# Editing a nanobody against a plant thioredoxin

The target was a flowering-plant thioredoxin, a small protein that reduces disulfide bonds in other proteins.

Target sequence: MAEEGQVITCRTEAAWNEQIQKGNDSNKLIVVDFTASWCGPCRMIAPFLAELAKKLPTVTFLKVDVDELKTVAADWAVEAMPTFMFLKGGKIVDKIVGAKKEELQQTIAKHMNSASA

Starting nanobody (VHH): EVQLVESGGGVVQPGGSLRLSCAASGFTFIIMVIYWYRQAAGIERELIARINPVDETDYVDSVKGRFTISRDNSENTMYLQMNSLRAEDTGLYYCAKRRSGGSYRLRDFIWGQGTLVTVSS

A model of the two together, with the target as the first chain:
Amino acid sequence: MAEEGQVITCRTEAAWNEQIQKGNDSNKLIVVDFTASWCGPCRMIAPFLAELAKKLPTVTFLKVDVDELKTVAADWAVEAMPTFMFLKGGKIVDKIVGAKKEELQQTIAKHMNSASA
Amino acid sequence: EVQLVESGGGVVQPGGSLRLSCAASGFTFIIMVIYWYRQAAGIERELIARINPVDETDYVDSVKGRFTISRDNSENTMYLQMNSLRAEDTGLYYCAKRRSGGSYRLRDFIWGQGTLVTVSS
């Protein structure tokens, strides 16, 4: 409840694992923002993502800094920032590379309305 | 508790096929890189295949085109399909994953007990 309506920053691999498990257990759409502090486009889209989180409390928004969690970023083959991964029903349902605001909104809407597996 | 259990090993003639299974429990399978290693007698374990959360796969050159790694996230099981087996494929086959918070050093991995594959001419 205190985390509803915001982008949750995962600072440890344990926190990352917990958030993924929590989102999968609740069958919510999970949007993961793989980001970096040096990434200009990431900083430009961050306020937009924060507003989406406020408007869409039924969607779990996570943020992972690829320099802070290098093994997670490597395991997920993240090569460009920002990369958005979309998870639902225990599987990856979509991916966006780049700060593409319209595509991000459309992809969230697409997967919010689909039946979960 | 995280556990990995291999199965499907056995004795096969050269040119034959085997399918190994790696059953996983105690973690969310989708978010992990899962590896297959093999160990011949007197040799260090060697990486032969891996699969990452986005289903990208990598193989060592000696098995490329003959072995296929896959997984079924609904059953928390990874597979290694081994075709066109050769005598040099003989060894103990392990599945493995990196321990949460660990490095990519093998000592930071969680291992199964291994399943023996013998290819005899």

The site comprised the target's helical stretches E13–N24 and T71–W76, with neighbouring strand and loop residues. Numbering is sequential along each chain and follows no antibody scheme; all edits were in the binder. Every structure and outcome below was computed, and none was measured.

## Round 1: P53L

P53L replaced a CDR2 proline that rested against target D75 and W76. Predicted affinity fell sharply relative to the starting design, which remained the running best. The variant could not be placed reliably. Proline's compact ring may both shape the loop and fit a space too tight for leucine.

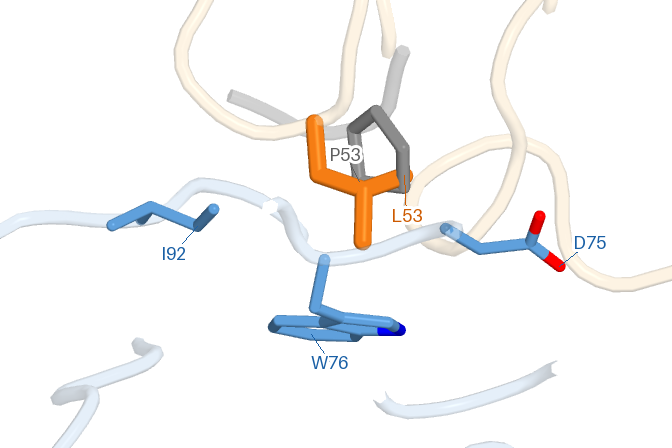
P53L with target D75, W76 and I92, showing the old side chain in gray, the new one in orange and target residues in blue. These views use one predicted model apiece and draw its polar contacts as dashes; a bond that most other predictions lack is treated as absent in the text.

## Round 2: R98D

Binder R98, in CDR3, formed salt bridges with target E13 and D75, and both touched and hydrogen-bonded to target T71. R98D was predicted to be strongly deleterious. No dependable binding geometry emerged, plausibly because aspartate put a negative charge beside the target's carboxylates.

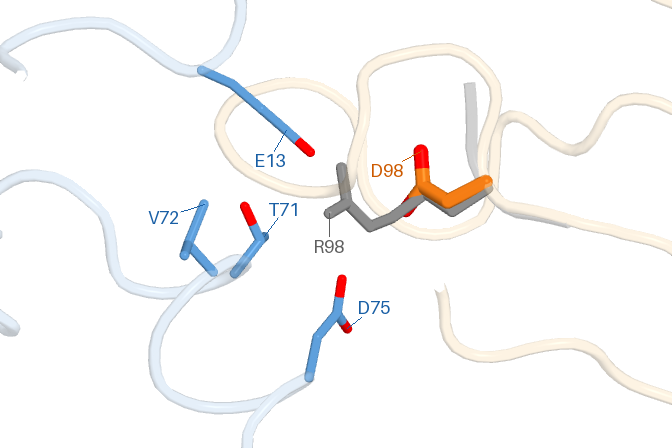
R98D superimposed on the earlier pose, with target E13, T71 and D75.

## Round 3: Y104D

Y104D replaced a CDR3 tyrosine that lay against target T71 and hydrogen-bonded to its backbone and to target D75. Predicted affinity was lower than for the running best, and the pose was uncertain. Aspartate probably lacked the necessary reach and may have been repelled by target D75.

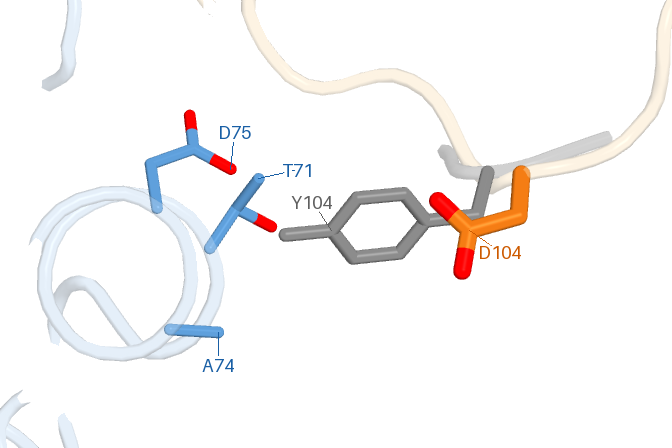
Y104D with target T71, A74 and D75.

## Round 4: Y104G

Y104G removed the same side chain from its place against target T71 and D75. By the model, the variant was less likely to bind, and its contacts were unresolved. Because glycine adds no charge, losing the tyrosine appeared costly in itself.

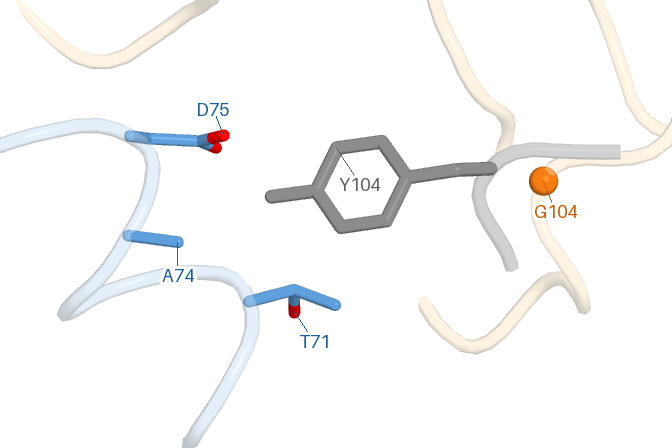
Y104G with target T71, A74 and D75.

## Round 5: R98T

R98T substituted a short, neutral side chain for the arginine bridging target E13 and D75. Predicted affinity fell steeply, with no reliable pose. This suggested that charge reversal was not the only problem in round 2.

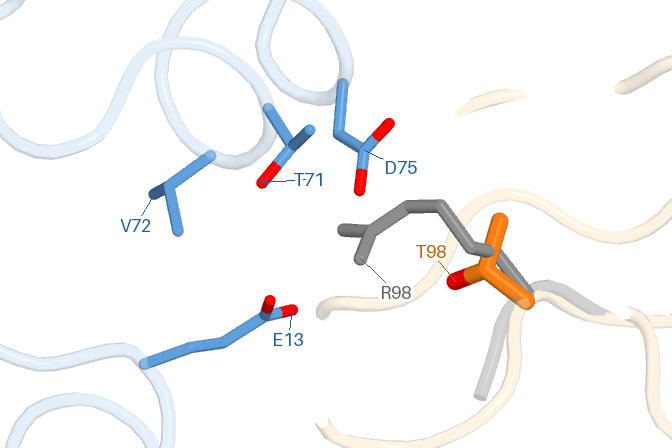
R98T superimposed on the earlier pose, with target E13, T71 and D75.

## Round 6: R98L

Binder R98 also leaned against target T71, and R98L put a hydrophobic side chain there. The variant was far less likely to bind, by the model, and its placement was uncertain. Nonpolar bulk apparently could not replace the salt bridges.

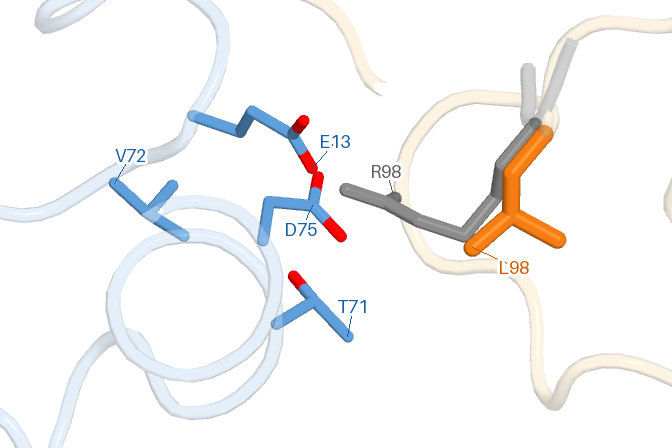
R98L superimposed on the earlier pose, with target E13, T71 and D75.

## Round 7: Y104N

Y104N exchanged the tyrosine that hydrogen-bonded to target T71 and D75 for a small amide. Predicted affinity was much lower, and the interface was poorly defined. Asparagine can form hydrogen bonds, but presumably could not span the same distance.

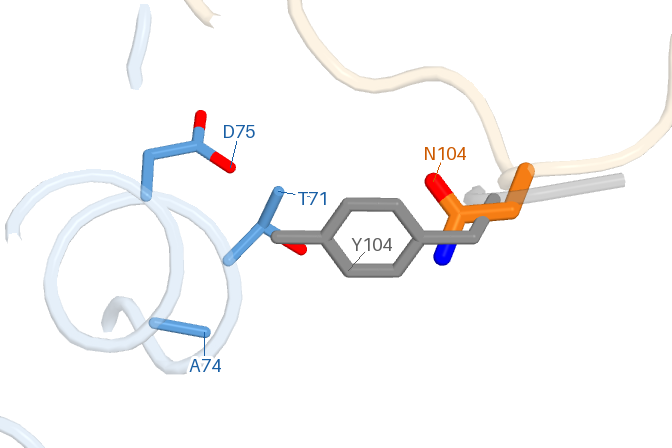
Y104N with target T71, A74 and D75.

## Round 8: R98N

R98N placed an amide where arginine had paired with target E13 and D75. The edit was predicted to be highly deleterious, leaving no trustworthy pose. Polarity without length or positive charge seemed insufficient.

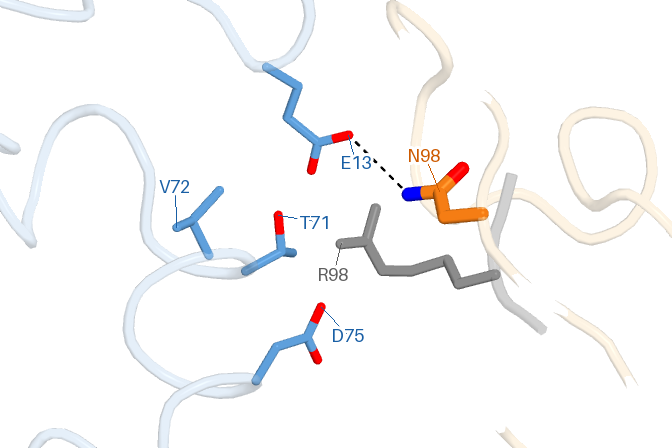
R98N with target E13, T71 and D75.

## Round 9: V33Y

V33Y enlarged a CDR1 residue that sat against target D75. Predicted affinity fell, and new contacts could not be assigned with confidence. The ring may have crowded the space where binder R98 and Y104 reached that same aspartate.

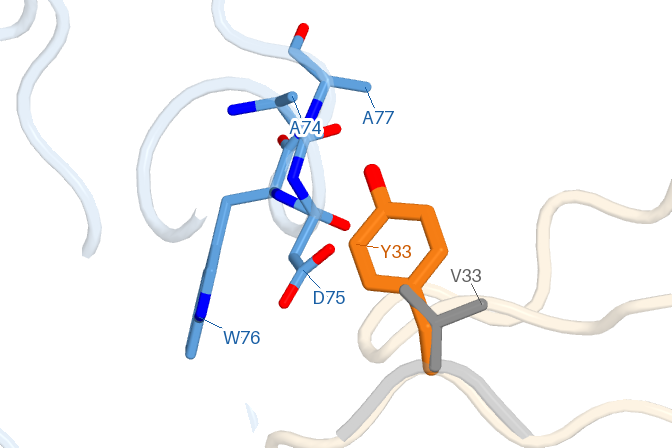
V33Y superimposed on the earlier pose, with target A74, D75, W76 and A77.

## Round 10: T28L

T28L replaced a CDR1 threonine hydrogen-bonded to target Q21. The edit was predicted to be neutral and was not kept. Leucine lay against target Q21 instead, while binder I31 gained a backbone hydrogen bond with target W76. These gains may have offset the lost bond.

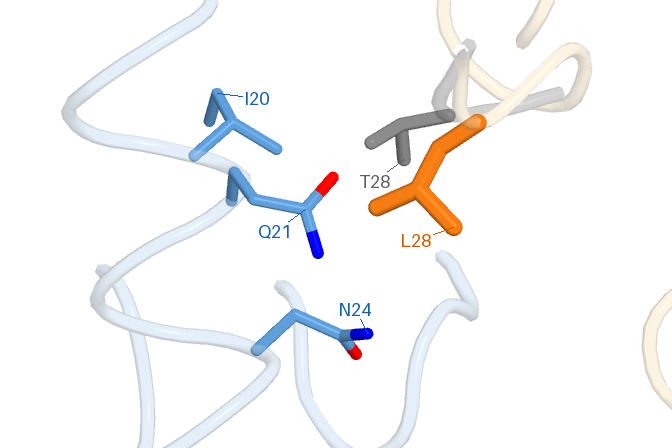
T28L with target I20, Q21 and N24.

## Round 11: E56D

E56D shortened an acidic CDR2 residue that only grazed target A77. Predicted affinity was essentially unchanged, so the running best stood. Aspartate remained just as peripheral. Binder I31 gained contact with target W16 and binder N52 hydrogen-bonded to the target D75 backbone, but binder R98 lost its hydrogen bond to target T71, perhaps evening the balance.

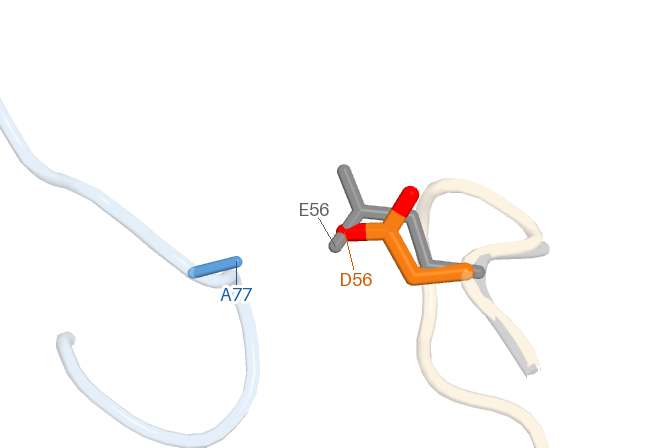
E56D with target A77.

## Round 12: S100R

S100R replaced a CDR3 serine hydrogen-bonded to target N17. Predicted affinity fell markedly, and no convincing complex was obtained. Although acidic target E13 lay nearby, arginine's large cationic group may have fitted poorly against the helix or been repelled by binder R98.

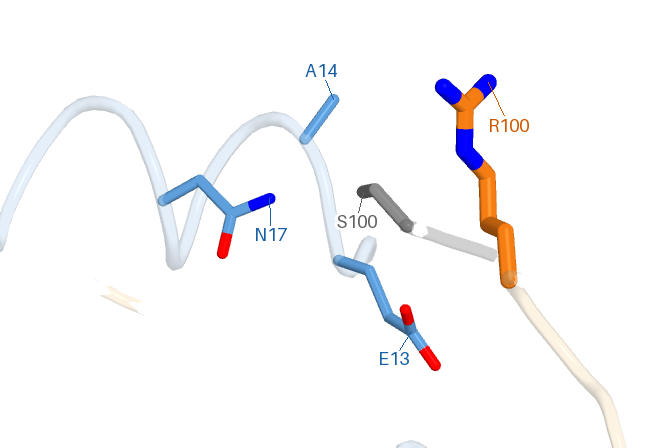
S100R with target E13, A14 and N17.

## Round 13: G101S

Binder G101, in CDR3, made a backbone hydrogen bond with target E13. G101S was predicted to be severely deleterious, and the binding mode became uncertain. The loop may need a conformation, or a closeness of approach, that glycine best allows.

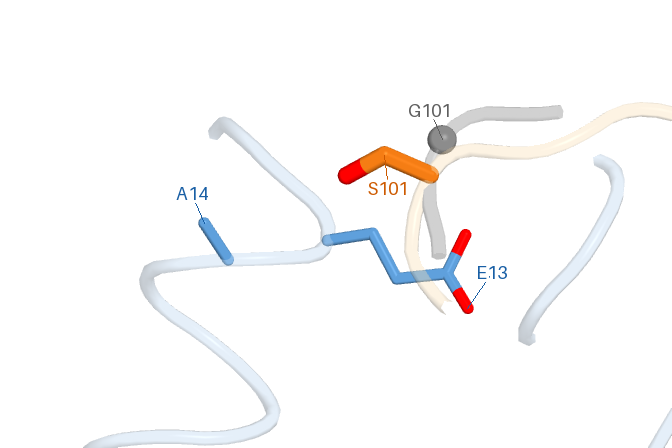
G101S with target E13 and A14.

## Round 14: R98S

R98S left a small hydroxyl side chain where arginine had engaged target E13, T71 and D75. Predicted affinity was far lower, again without a reliable pose. Every replacement tried here had fared similarly, implying a need for arginine's reach and charge.

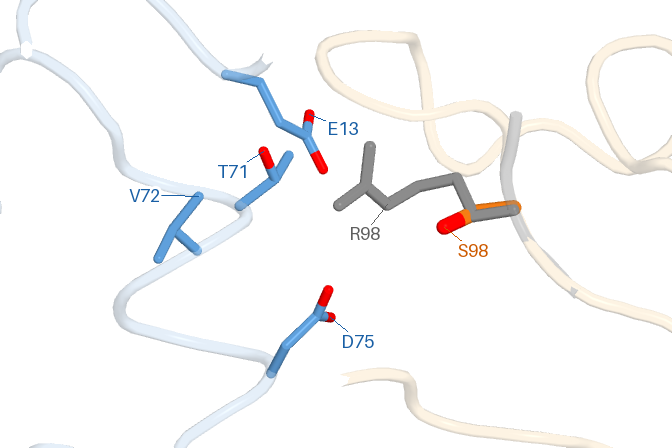
R98S superimposed on the earlier pose, with target E13, T71 and D75.

## Round 15: S100E

S100E exchanged the serine bonded to target N17 for glutamate. Predicted affinity rose, and the variant became the running best. Glutamate kept the hydrogen bond and also lay against target E13 and A14. Binder I31 gained contact with target W16, as did binder Y104 with target A74.

The extra packing probably helped. The charge of target E13 alone would have favored arginine over glutamate, so local fit seemed to matter more.

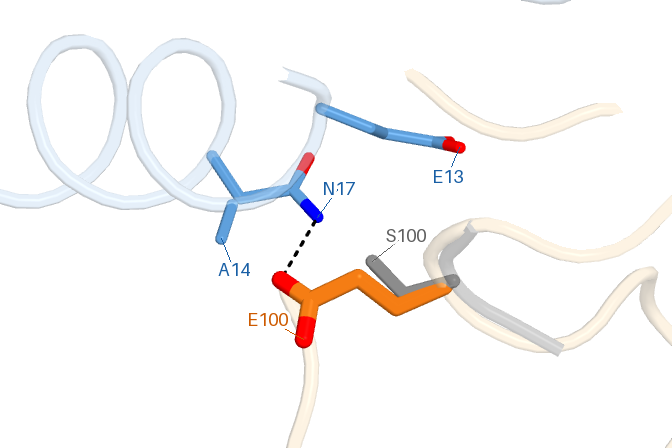
S100E with target E13, A14 and N17.

## Round 16: Y104M

On the S100E background, Y104M replaced the tyrosine contacting target T71, A74 and D75. By the model, this variant was much less likely to bind, and it was discarded. Methionine made no persistent target contact, and binder I31 lost touch with target W16, although binder T28 gained a backbone hydrogen bond with target Q21. A flexible nonpolar chain apparently could not substitute for a rigid ring bearing a hydroxyl.

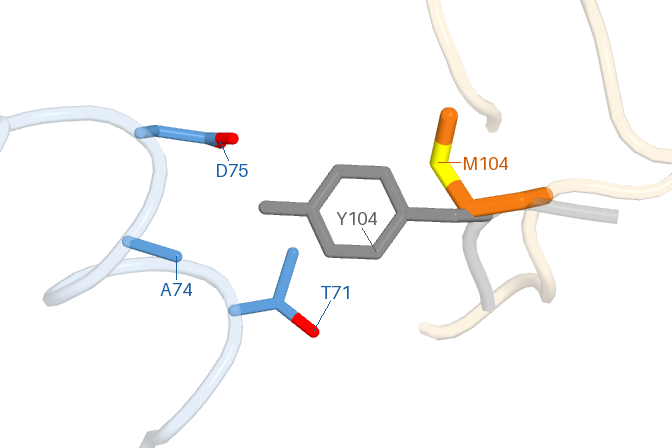
Y104M with target T71, A74 and D75.

## Round 17: E56I

E56I replaced the glutamate brushing target A77 with a branched hydrophobic residue. It was predicted to be beneficial, making S100E+E56I the running best. Isoleucine still scarcely met target A77. Binder N52 gained a hydrogen bond to the target D75 backbone, but that had also accompanied the neutral E56D, so contacts alone did not explain the gain. Removing a negative charge near an acidic surface may have contributed.

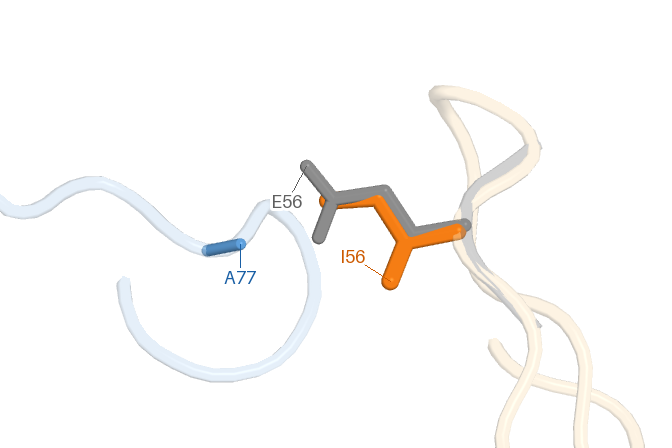
E56I with target A77.

## Round 18: I30F

I30F enlarged a CDR1 residue resting on target G90 and K91. Predicted affinity was higher than for the running best, and the edit was kept. Phenylalanine retained those contacts and extended to target I20, N24 and L87, probably filling a partly hydrophobic patch between helix and strand.

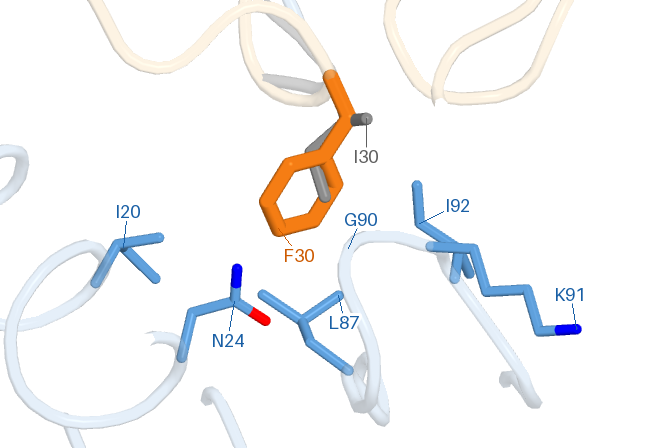
I30F with target I20, N24, L87, G90 and K91.

## The best design and what the predictions favor

The best design overall was I30F+E56I+S100E, with a confidently modelled interface and far higher predicted affinity than the starting nanobody.

Final sequence: EVQLVESGGGVVQPGGSLRLSCAASGFTFFIMVIYWYRQAAGIERELIARINPVDITDYVDSVKGRFTISRDNSENTMYLQMNSLRAEDTGLYYCAKRREGGSYRLRDFIWGQGTLVTVSS

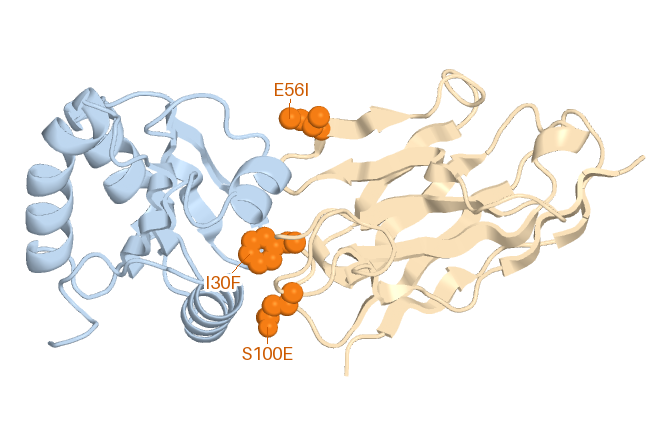
The final complex, with the target in pale blue, the binder in pale orange and the edited side chains as orange spheres.

The predictions favor a binder anchored on target E13 and D75, with arginine at binder position 98 bridging both, tyrosine at 104 engaging target T71 and D75, and glycine at 101 beside target E13. Compact binder residues V33 and P53 suit the surface around target D75 and W76.

Around this core, they favor phenylalanine at binder position 30 to reach target I20 and L87, glutamate at 100 to combine packing with a hydrogen bond, and isoleucine over an acid at 56. Position 28 accepts threonine or leucine. They argue against replacing binder R98 or Y104, adding bulk at 33, 53 or 101, or putting arginine at 100 merely because the target is acidic nearby.